# A nanobody interface with a rhodanese-related sulfurtransferase

The target is a rhodanese-related sulfurtransferase from Pseudomonadota.

Target sequence: MDSISRLCAWFERKSVGQWHEDRGIKIDTIDNPGWSMKADLAGTGLQDKEFPEIRVERSQHDWFVARRNDQAFEAFGGPMNLNKMIECFLAWTE

Starting nanobody sequence: EVQLVESGGGLVQPGGSLTLSCAASGFTFSEYIMAWYRQAPGKKRELVAGILTSGNTFYMDSVKGRFTISRDNAKNSVYLQMNSLRAEDTAVYYCATLDEENVFLLLRPGDADLWGQGTLVTVSS

Modelled complex:
Amino acid sequence: MDSISRLCAWFERKSVGQWHEDRGIKIDTIDNPGWSMKADLAGTGLQDKEFPEIRVERSQHDWFVARRNDQAFEAFGGPMNLNKMIECFLAWTE
Amino acid sequence: EVQLVESGGGLVQPGGSLTLSCAASGFTFSEYIMAWYRQAPGKKRELVAGILTSGNTFYMDSVKGRFTISRDNAKNSVYLQMNSLRAEDTAVYYCATLDEENVFLLLRPGDADLWGQGTLVTVSS
């Protein structure tokens, strides 16, 4: 199953409650160019699960960072790295 | 043939130090992520620390400040300096390698591309 399908399945499982109204996943473009991803952690069961910050830097346009804070998983990356950002989130949650 | 060989494990008192080494052969060492995992009796193998091809390091919170991962690309080796050892650090320690394209697999301990045989660290009061 590809990463998008797995992300959809994860979101569907979390949408059973009220999570999707006040919390969720945001994926946006950024000016670098590239992508940002944020997944809120409240109500997901992941609040106490540690995530080591991972910084991959290959070139100006081939990079990503994945981390968490108290409220959210966050990732940022160059144009071709959205799949890896999603994979970091999913590998961590599964 | 691709191989990872861990060494440097042993018996140590709480508060003591050990340096683990992992010698790699059969692949282009400088192009791969190196990581240390550990497995205590009856527990799942868990990530301890990793070092990317860039030299960037990361640590799980349980070892941050006490353990230091490093690599020497000229010697095809990765090291784990373990200080302030505690009884809960008792485990078999494994060296592992991953293609950096698959860095997310570090977060699933069963999915590393290649593992060594492990070296036992016992911290006994």

All structures and binding outcomes here are computed predictions, not measurements.

## CDR2 and CDR3 near target Pro52

Trial 1 makes the replacement Phe58→His in the binder's CDR2 loop (numbering is sequential along each chain). It is predicted to be strongly deleterious. Phe58 rests against target Pro52, whereas the histidine variant cannot be placed reliably on the target. A more polar ring may suit this nonpolar contact poorly. The starting design remains the parent sequence, the best so far and the basis for the next trial.

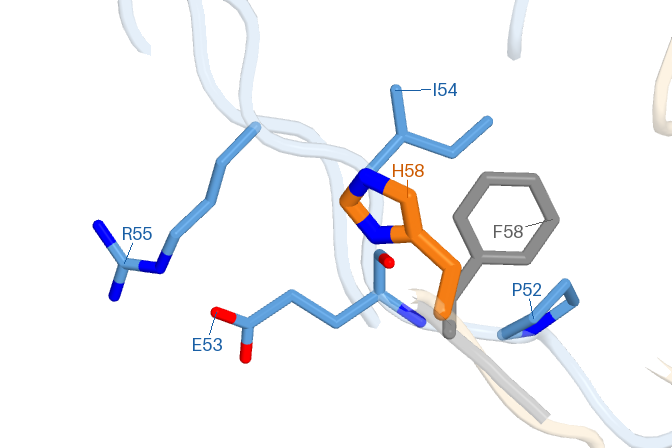
Phe58→His beside target Pro52 to Arg55, with the old side chain gray, the new one orange and target residues blue. Here and below, any dashes link polar atoms that lie close in one sampled model; the description keeps to bonds found in a majority of the models.

Trial 2, Asn56→Gln/Leu107→Thr, is expected to enhance affinity. In CDR2, Gln56 preserves a hydrogen bond to the backbone of target Arg55. In CDR3, Thr107 keeps leucine's contacts with target Phe51, Pro52 and Trp92, gives up Ile54, Cys88 and Ala91, and adds a hydrogen bond to the Trp92 backbone.

Elsewhere, binder Phe58 shifts from target Pro52 to Arg55, binder Ser62 hydrogen-bonds to target Glu50, and binder Phe104 reaches target Phe64. Binder Leu52 loses its packing against target Val56, and binder Glu101 its salt bridge to target Arg58. The new bonds may outweigh these losses, though neither replacement can be credited alone. Both enter the parent sequence.

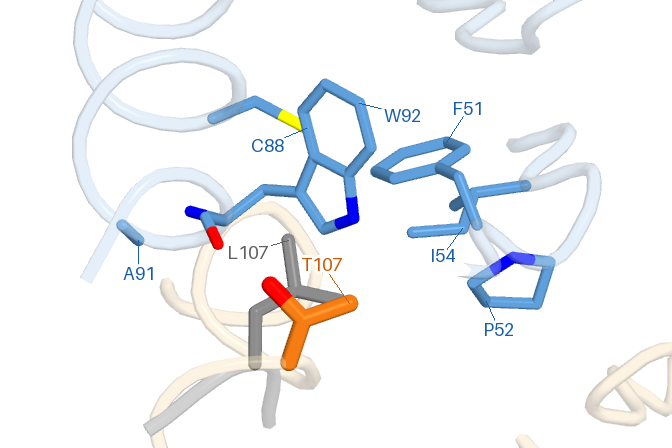
Leu107→Thr among target Phe51, Pro52, Ile54, Cys88, Ala91 and Trp92.

## CDR3 beside target Arg58

In trial 3, Glu100→Leu is expected to reduce affinity sharply. Leucine keeps the backbone hydrogen bond to target Arg58 and adds packing there, while binder Leu105 loses contact with target Glu87. Removing a negative charge near arginine may cost more than the packing returns, even though Glu100 forms no salt bridge.

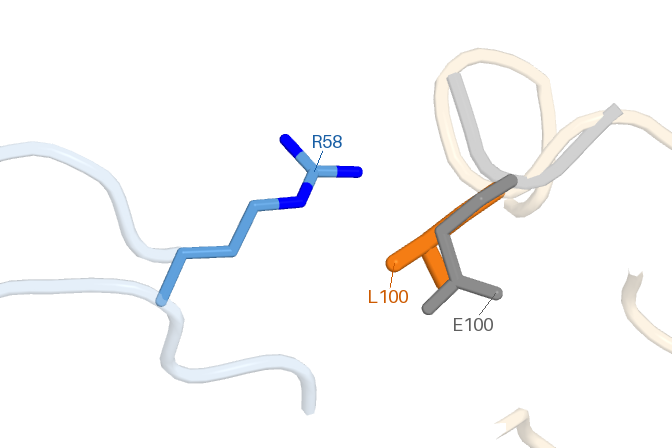
Glu100→Leu next to target Arg58.

Trial 4 pairs Glu101→Trp/Leu105→Arg and is predicted to be highly deleterious. In the parent sequence, Glu101 only grazes target Arg58 and Lys84, and Leu105 lies against target Glu87. The variant has no dependable bound arrangement, so contacts cannot explain the result. Added bulk and a more positive loop are both possible causes.

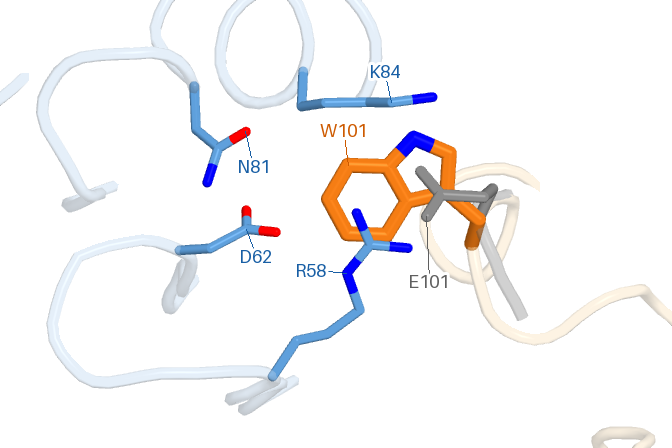
Glu101→Trp near target Arg58, Asp62, Asn81 and Lys84.

## CDR3 along the target's C-terminal helix

For trial 5, Leu105→Val/Arg108→Glu is expected to reduce affinity. Val105 retains contact with target Glu87 and adds Ala91. Glu108 still touches target Ala91 but loses arginine's packing and salt bridge with Glu94, and binder Phe104 leaves target Glu87 and Cys88. Removing the like-charge pairing of binder Arg108 with target Arg6 apparently does not compensate.

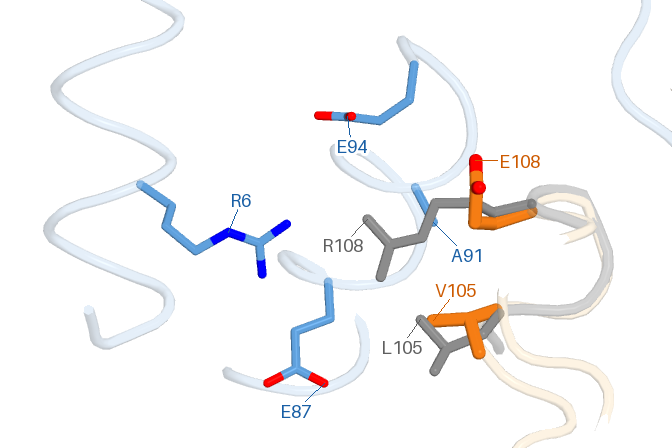
Leu105→Val/Arg108→Glu with target Arg6, Glu87, Ala91 and Glu94.

Trial 6 puts smaller residues at the same positions, Leu105→Ala/Arg108→Ser, and is predicted to be deleterious. Ala105 gives up target Glu87 and merely brushes Ala91. Ser108 contacts target Ala91 but no longer Glu94. The missing salt bridge is again a plausible cause, although position 105 may contribute.

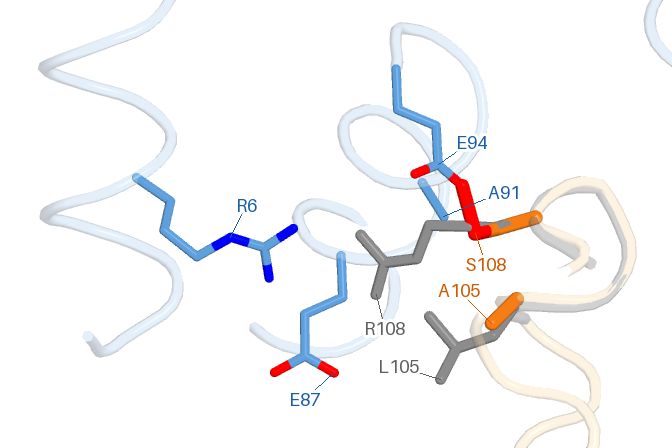
Leu105→Ala/Arg108→Ser with target Arg6, Glu87, Ala91 and Glu94.

Arg108→Val alone, in trial 7, is expected to reduce affinity. Valine keeps target Ala91 and loses Glu94. Packing also disappears between binder Leu105 and target Glu87, and between binder Thr107 and target Trp92. Acidic, polar and nonpolar substitutes have now all accompanied a decline, suggesting that arginine's reach and positive charge matter here.

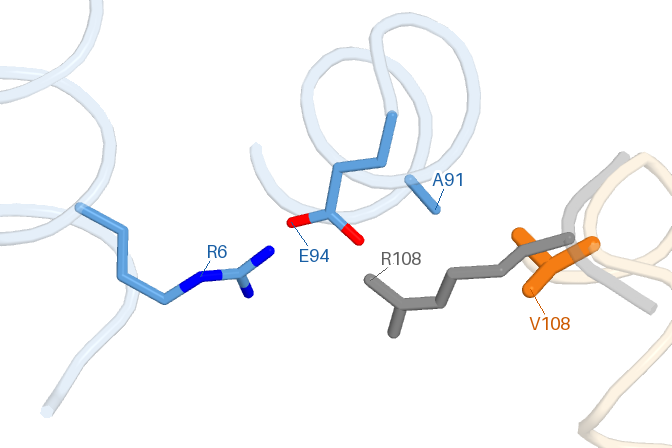
Arg108→Val near target Arg6, Ala91 and Glu94.

Trial 8, Thr107→Val, is predicted to be deleterious. Valine has nearly threonine's shape, with a methyl in place of the hydroxyl. It keeps target Phe51, Pro52 and Trp92 and adds Ala91, but loses the hydrogen bond to the Trp92 backbone. Binder Leu52 regains target Val56, while binder Gln56 and Phe58 lose their links to target Arg55, and binder Ser62 its bond to target Glu50. The hydroxyl may therefore help seat the wider interface.

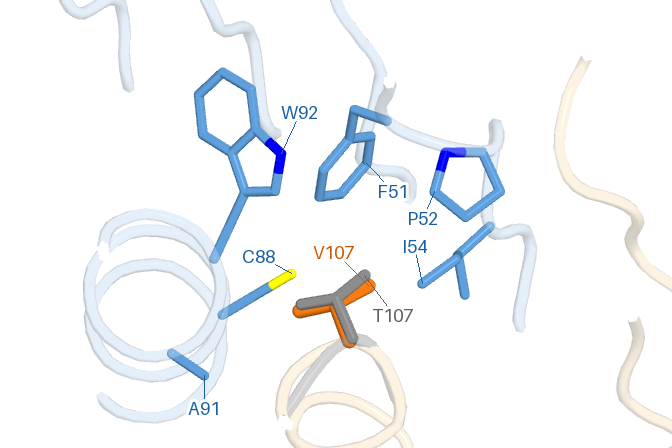
Thr107→Val among target Phe51, Pro52, Ala91 and Trp92.

## The target's strands and the neighboring helix

Trial 9 combines Phe58→Met/Phe104→Lys and is expected to reduce affinity greatly. In the parent sequence, Phe58 lies along target Glu53, Ile54 and Arg55, while Phe104 fits against target Phe64, Lys84, Glu87 and Cys88. No trustworthy complex emerges for the variant. Burying a positive charge near target Lys84 could be costly, but the replacements cannot be separated.

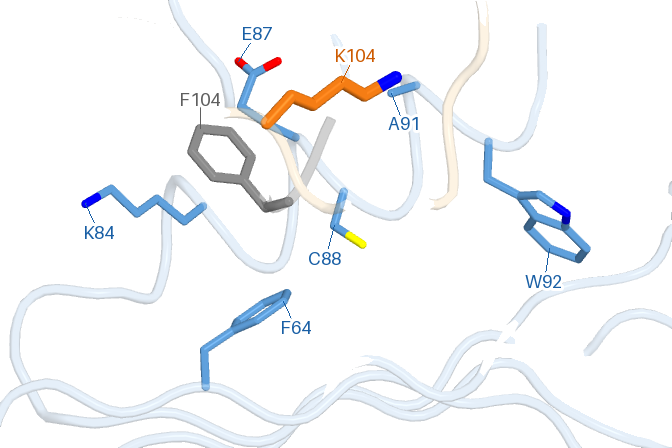
Phe104→Lys, overlaid on the parent pose, near target Phe64, Lys84, Glu87 and Cys88.

In trial 10, Phe58→Tyr/Leu105→Arg is predicted to be deleterious. Tyr58 packs only against target Ile54, though it adds a hydrogen bond to the Arg55 backbone. Arg105 exchanges leucine's packing on target Glu87 for a salt bridge and touches Ala91. Polar groups must shed water to pair up, and these new bonds may not repay that cost.

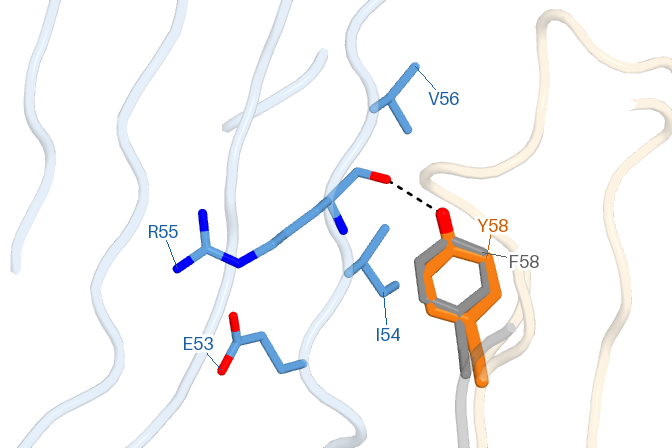
Phe58→Tyr beside target Glu53, Ile54, Arg55 and Val56.

Phe104→Pro, in trial 11, is predicted to be neutral. Proline retains target Lys84, Glu87 and Cys88 but loses Phe64, which binder Val103 now contacts. Binder Glu101 gains a backbone hydrogen bond to target Lys84, and binder Leu52 meets target Val56. These adjustments may offset the missing aromatic ring. The parent sequence keeps Phe104.

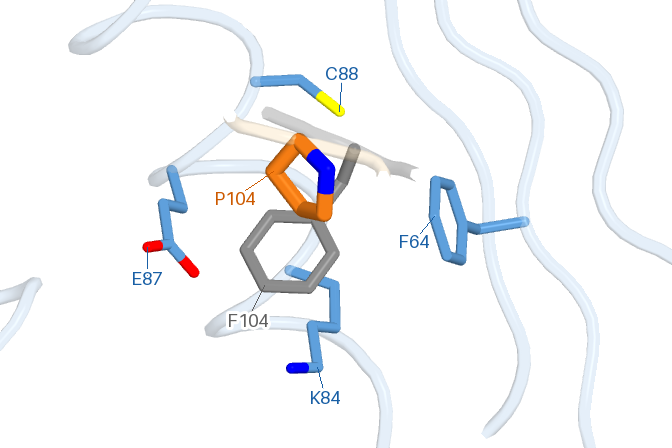
Phe104→Pro among target Phe64, Lys84, Glu87 and Cys88.

Trial 12, Glu100→Trp/Val103→Gln, is expected to reduce affinity severely. Beforehand, Glu100 makes its backbone hydrogen bond to target Arg58 and Val103 rests on target Val56. The variant's placement is too uncertain to assign contacts. The result is consistent with a preference for glutamate at position 100, although a polar residue at 103 could also be responsible.

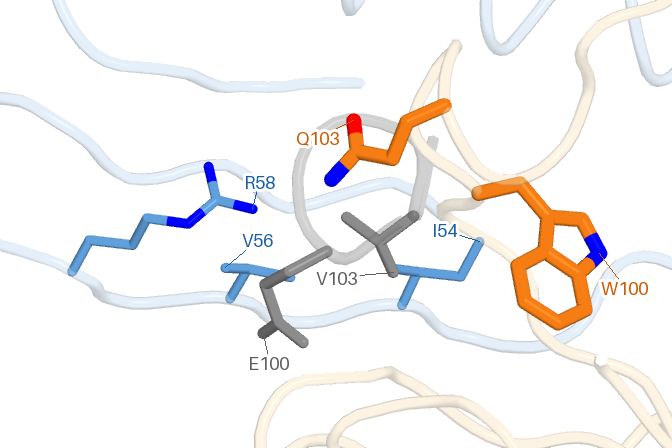
Glu100→Trp/Val103→Gln, overlaid on the parent pose, near target Ile54, Val56 and Arg58.

Trial 13 introduces Phe104→Ile, which is predicted to be strongly deleterious. Isoleucine touches the same target residues as phenylalanine, and the only loss is between binder Leu105 and target Glu87. The contacts do not explain so large an effect. Since proline is tolerated, neither smaller size nor loss of aromaticity is a sufficient explanation.

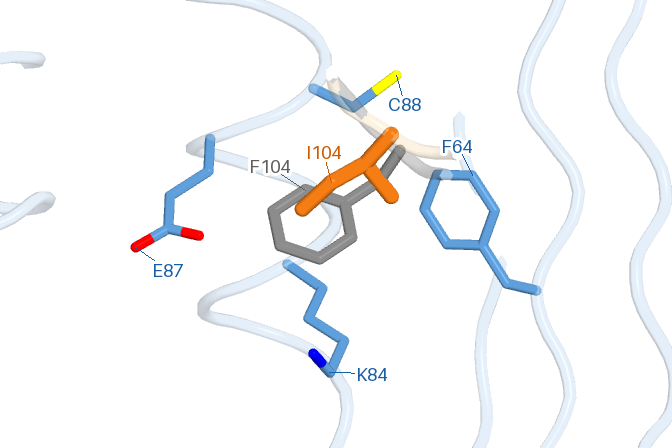
Phe104→Ile among target Phe64, Lys84, Glu87 and Cys88.

In trial 14, Leu105→Gly/Thr107→Leu is expected to reduce affinity greatly. Gly105 has no side chain to lay against target Glu87. Leu107 recovers target Ile54 and Ala91 but forfeits the bond to the Trp92 backbone. As with Val107, binder Leu52 regains target Val56, while the binder loses its Gln56 and Phe58 links to target Arg55 and its Ser62 bond to target Glu50. Gln56 bonds to the backbone of target Glu57 instead. This recurring pattern supports a positioning role for Thr107, and glycine's flexibility may add to the penalty.

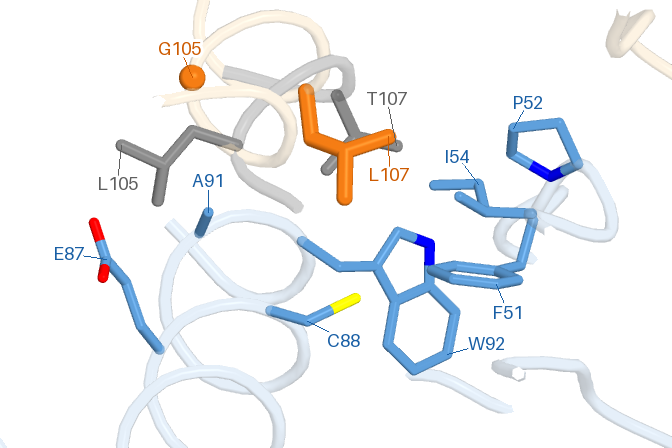
Leu105→Gly/Thr107→Leu with target Phe51, Pro52, Ile54, Glu87, Ala91 and Trp92.

Trial 15, Leu52→Ile/Phe104→Asp, is predicted to be deleterious. Leu52 only skims target Arg55 and Val56, and Ile52 makes no lasting contact. Asp104 forms a salt bridge with target Lys84 and keeps Cys88, but loses Phe64 and sits near the negative Glu87. Binder Glu101 and Val103 gain the same contacts as in the proline variant, while binder Leu105 leaves target Glu87. Repulsion may undercut the new salt bridge on this mixed-charge surface.

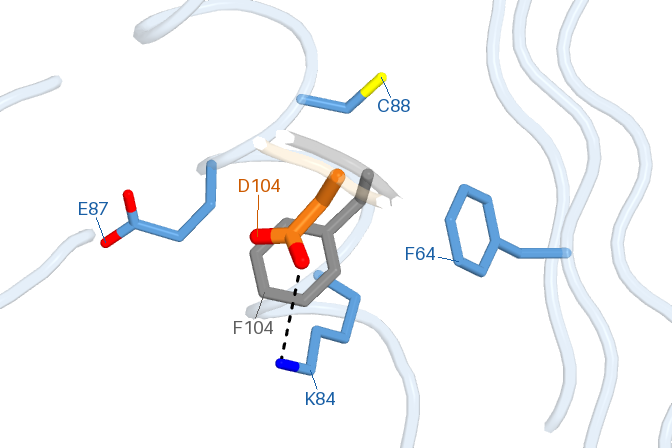
Phe104→Asp among target Phe64, Lys84, Glu87 and Cys88.

Leu105→Phe, in trial 16, is expected to reduce affinity. The ring keeps target Glu87 and adds Ala91, and binder Glu101 regains its salt bridge to target Arg58. However, binder Phe104 loses target Glu87, and binder Gln56 loses its bond to target Arg55. The larger side chain may gain local contact by disturbing the fit elsewhere.

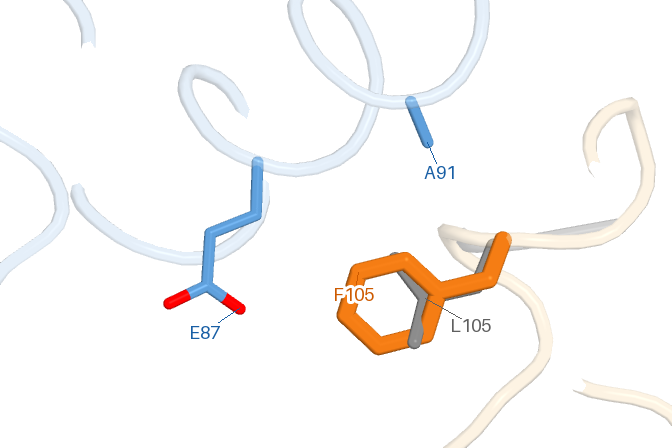
Leu105→Phe against target Glu87 and Ala91.

## Around target Pro52 and Ile54

Trial 17 combines Phe58→Leu/Asp111→Ala and is predicted to be beneficial. Leu58 packs against target Pro52, whereas phenylalanine lies along Glu53, Ile54 and Arg55. Binder position 111 has no persistent target contact before or after. Leucine may fit the nonpolar proline ring well, or alanine may influence CDR3 indirectly, and this trial cannot distinguish the two. Both replacements join the parent sequence.

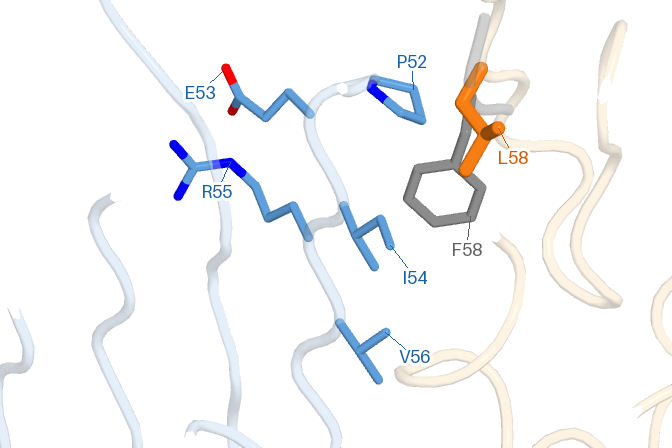
Phe58→Leu beside target Pro52 to Val56.

In trial 18, Leu106→Ile is expected to enhance affinity. Leu106 makes no lasting target contact, Ile106 just brushes target Ile54, and binder Val103 loses its packing on target Val56. These contacts do not account for the gain, though branching closer to the backbone could favor a useful loop shape. Ile106 is carried forward.

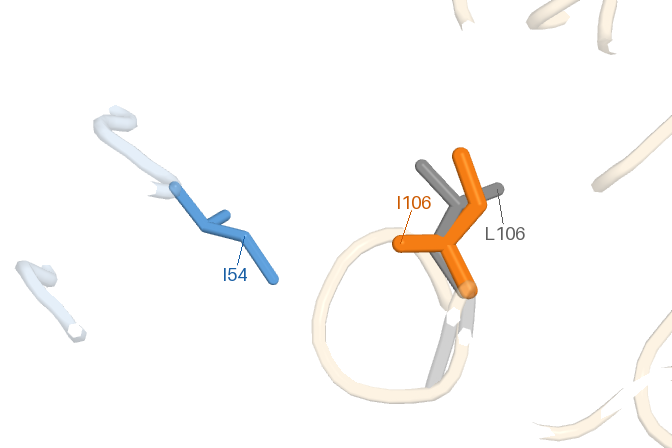
Leu106→Ile near target Ile54.

## The interface as a whole

The best design carries Asn56→Gln/Phe58→Leu/Leu106→Ile/Leu107→Thr/Asp111→Ala. Together, these replacements are expected to enhance affinity greatly over the start, and the interface is modelled with confidence.

Final nanobody sequence: EVQLVESGGGLVQPGGSLTLSCAASGFTFSEYIMAWYRQAPGKKRELVAGILTSGQTLYMDSVKGRFTISRDNAKNSVYLQMNSLRAEDTAVYYCATLDEENVFLITRPGAADLWGQGTLVTVSS

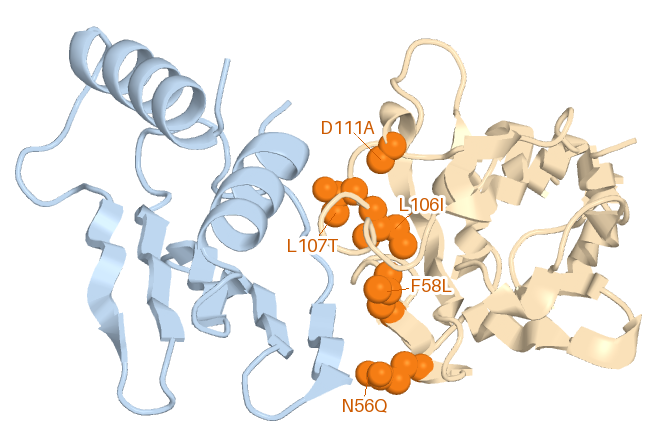
The final complex, with the target pale blue, the binder pale orange and side chains that differ from the start as orange spheres.

Along the target's Glu50 to Arg55 stretch, the predictions favor nonpolar packing flanked by hydrogen bonds. Binder Leu58 and framework Met60 cover target Pro52, binder Gln56 bonds to the backbone of target Arg55, and framework Asp61 and Ser62 bond to target Glu50.

In CDR3, they favor glutamate at 100 beside target Arg58, phenylalanine at 104 between target Phe64 and the helix (with proline tolerated), leucine at 105 against target Glu87, isoleucine at 106, and arginine at 108 paired with target Glu94. At 107 they prefer small, hydroxyl-bearing threonine against target Phe51, Pro52 and Trp92, although its hydrogen bond is not seen in the final model.

The predictions argue against histidine at binder position 58, leucine at 100, isoleucine at 104, phenylalanine at 105, a purely nonpolar residue at 107 and loss of Arg108. Charged residues at 104 or 105 also look unfavorable, though that evidence comes only from paired replacements.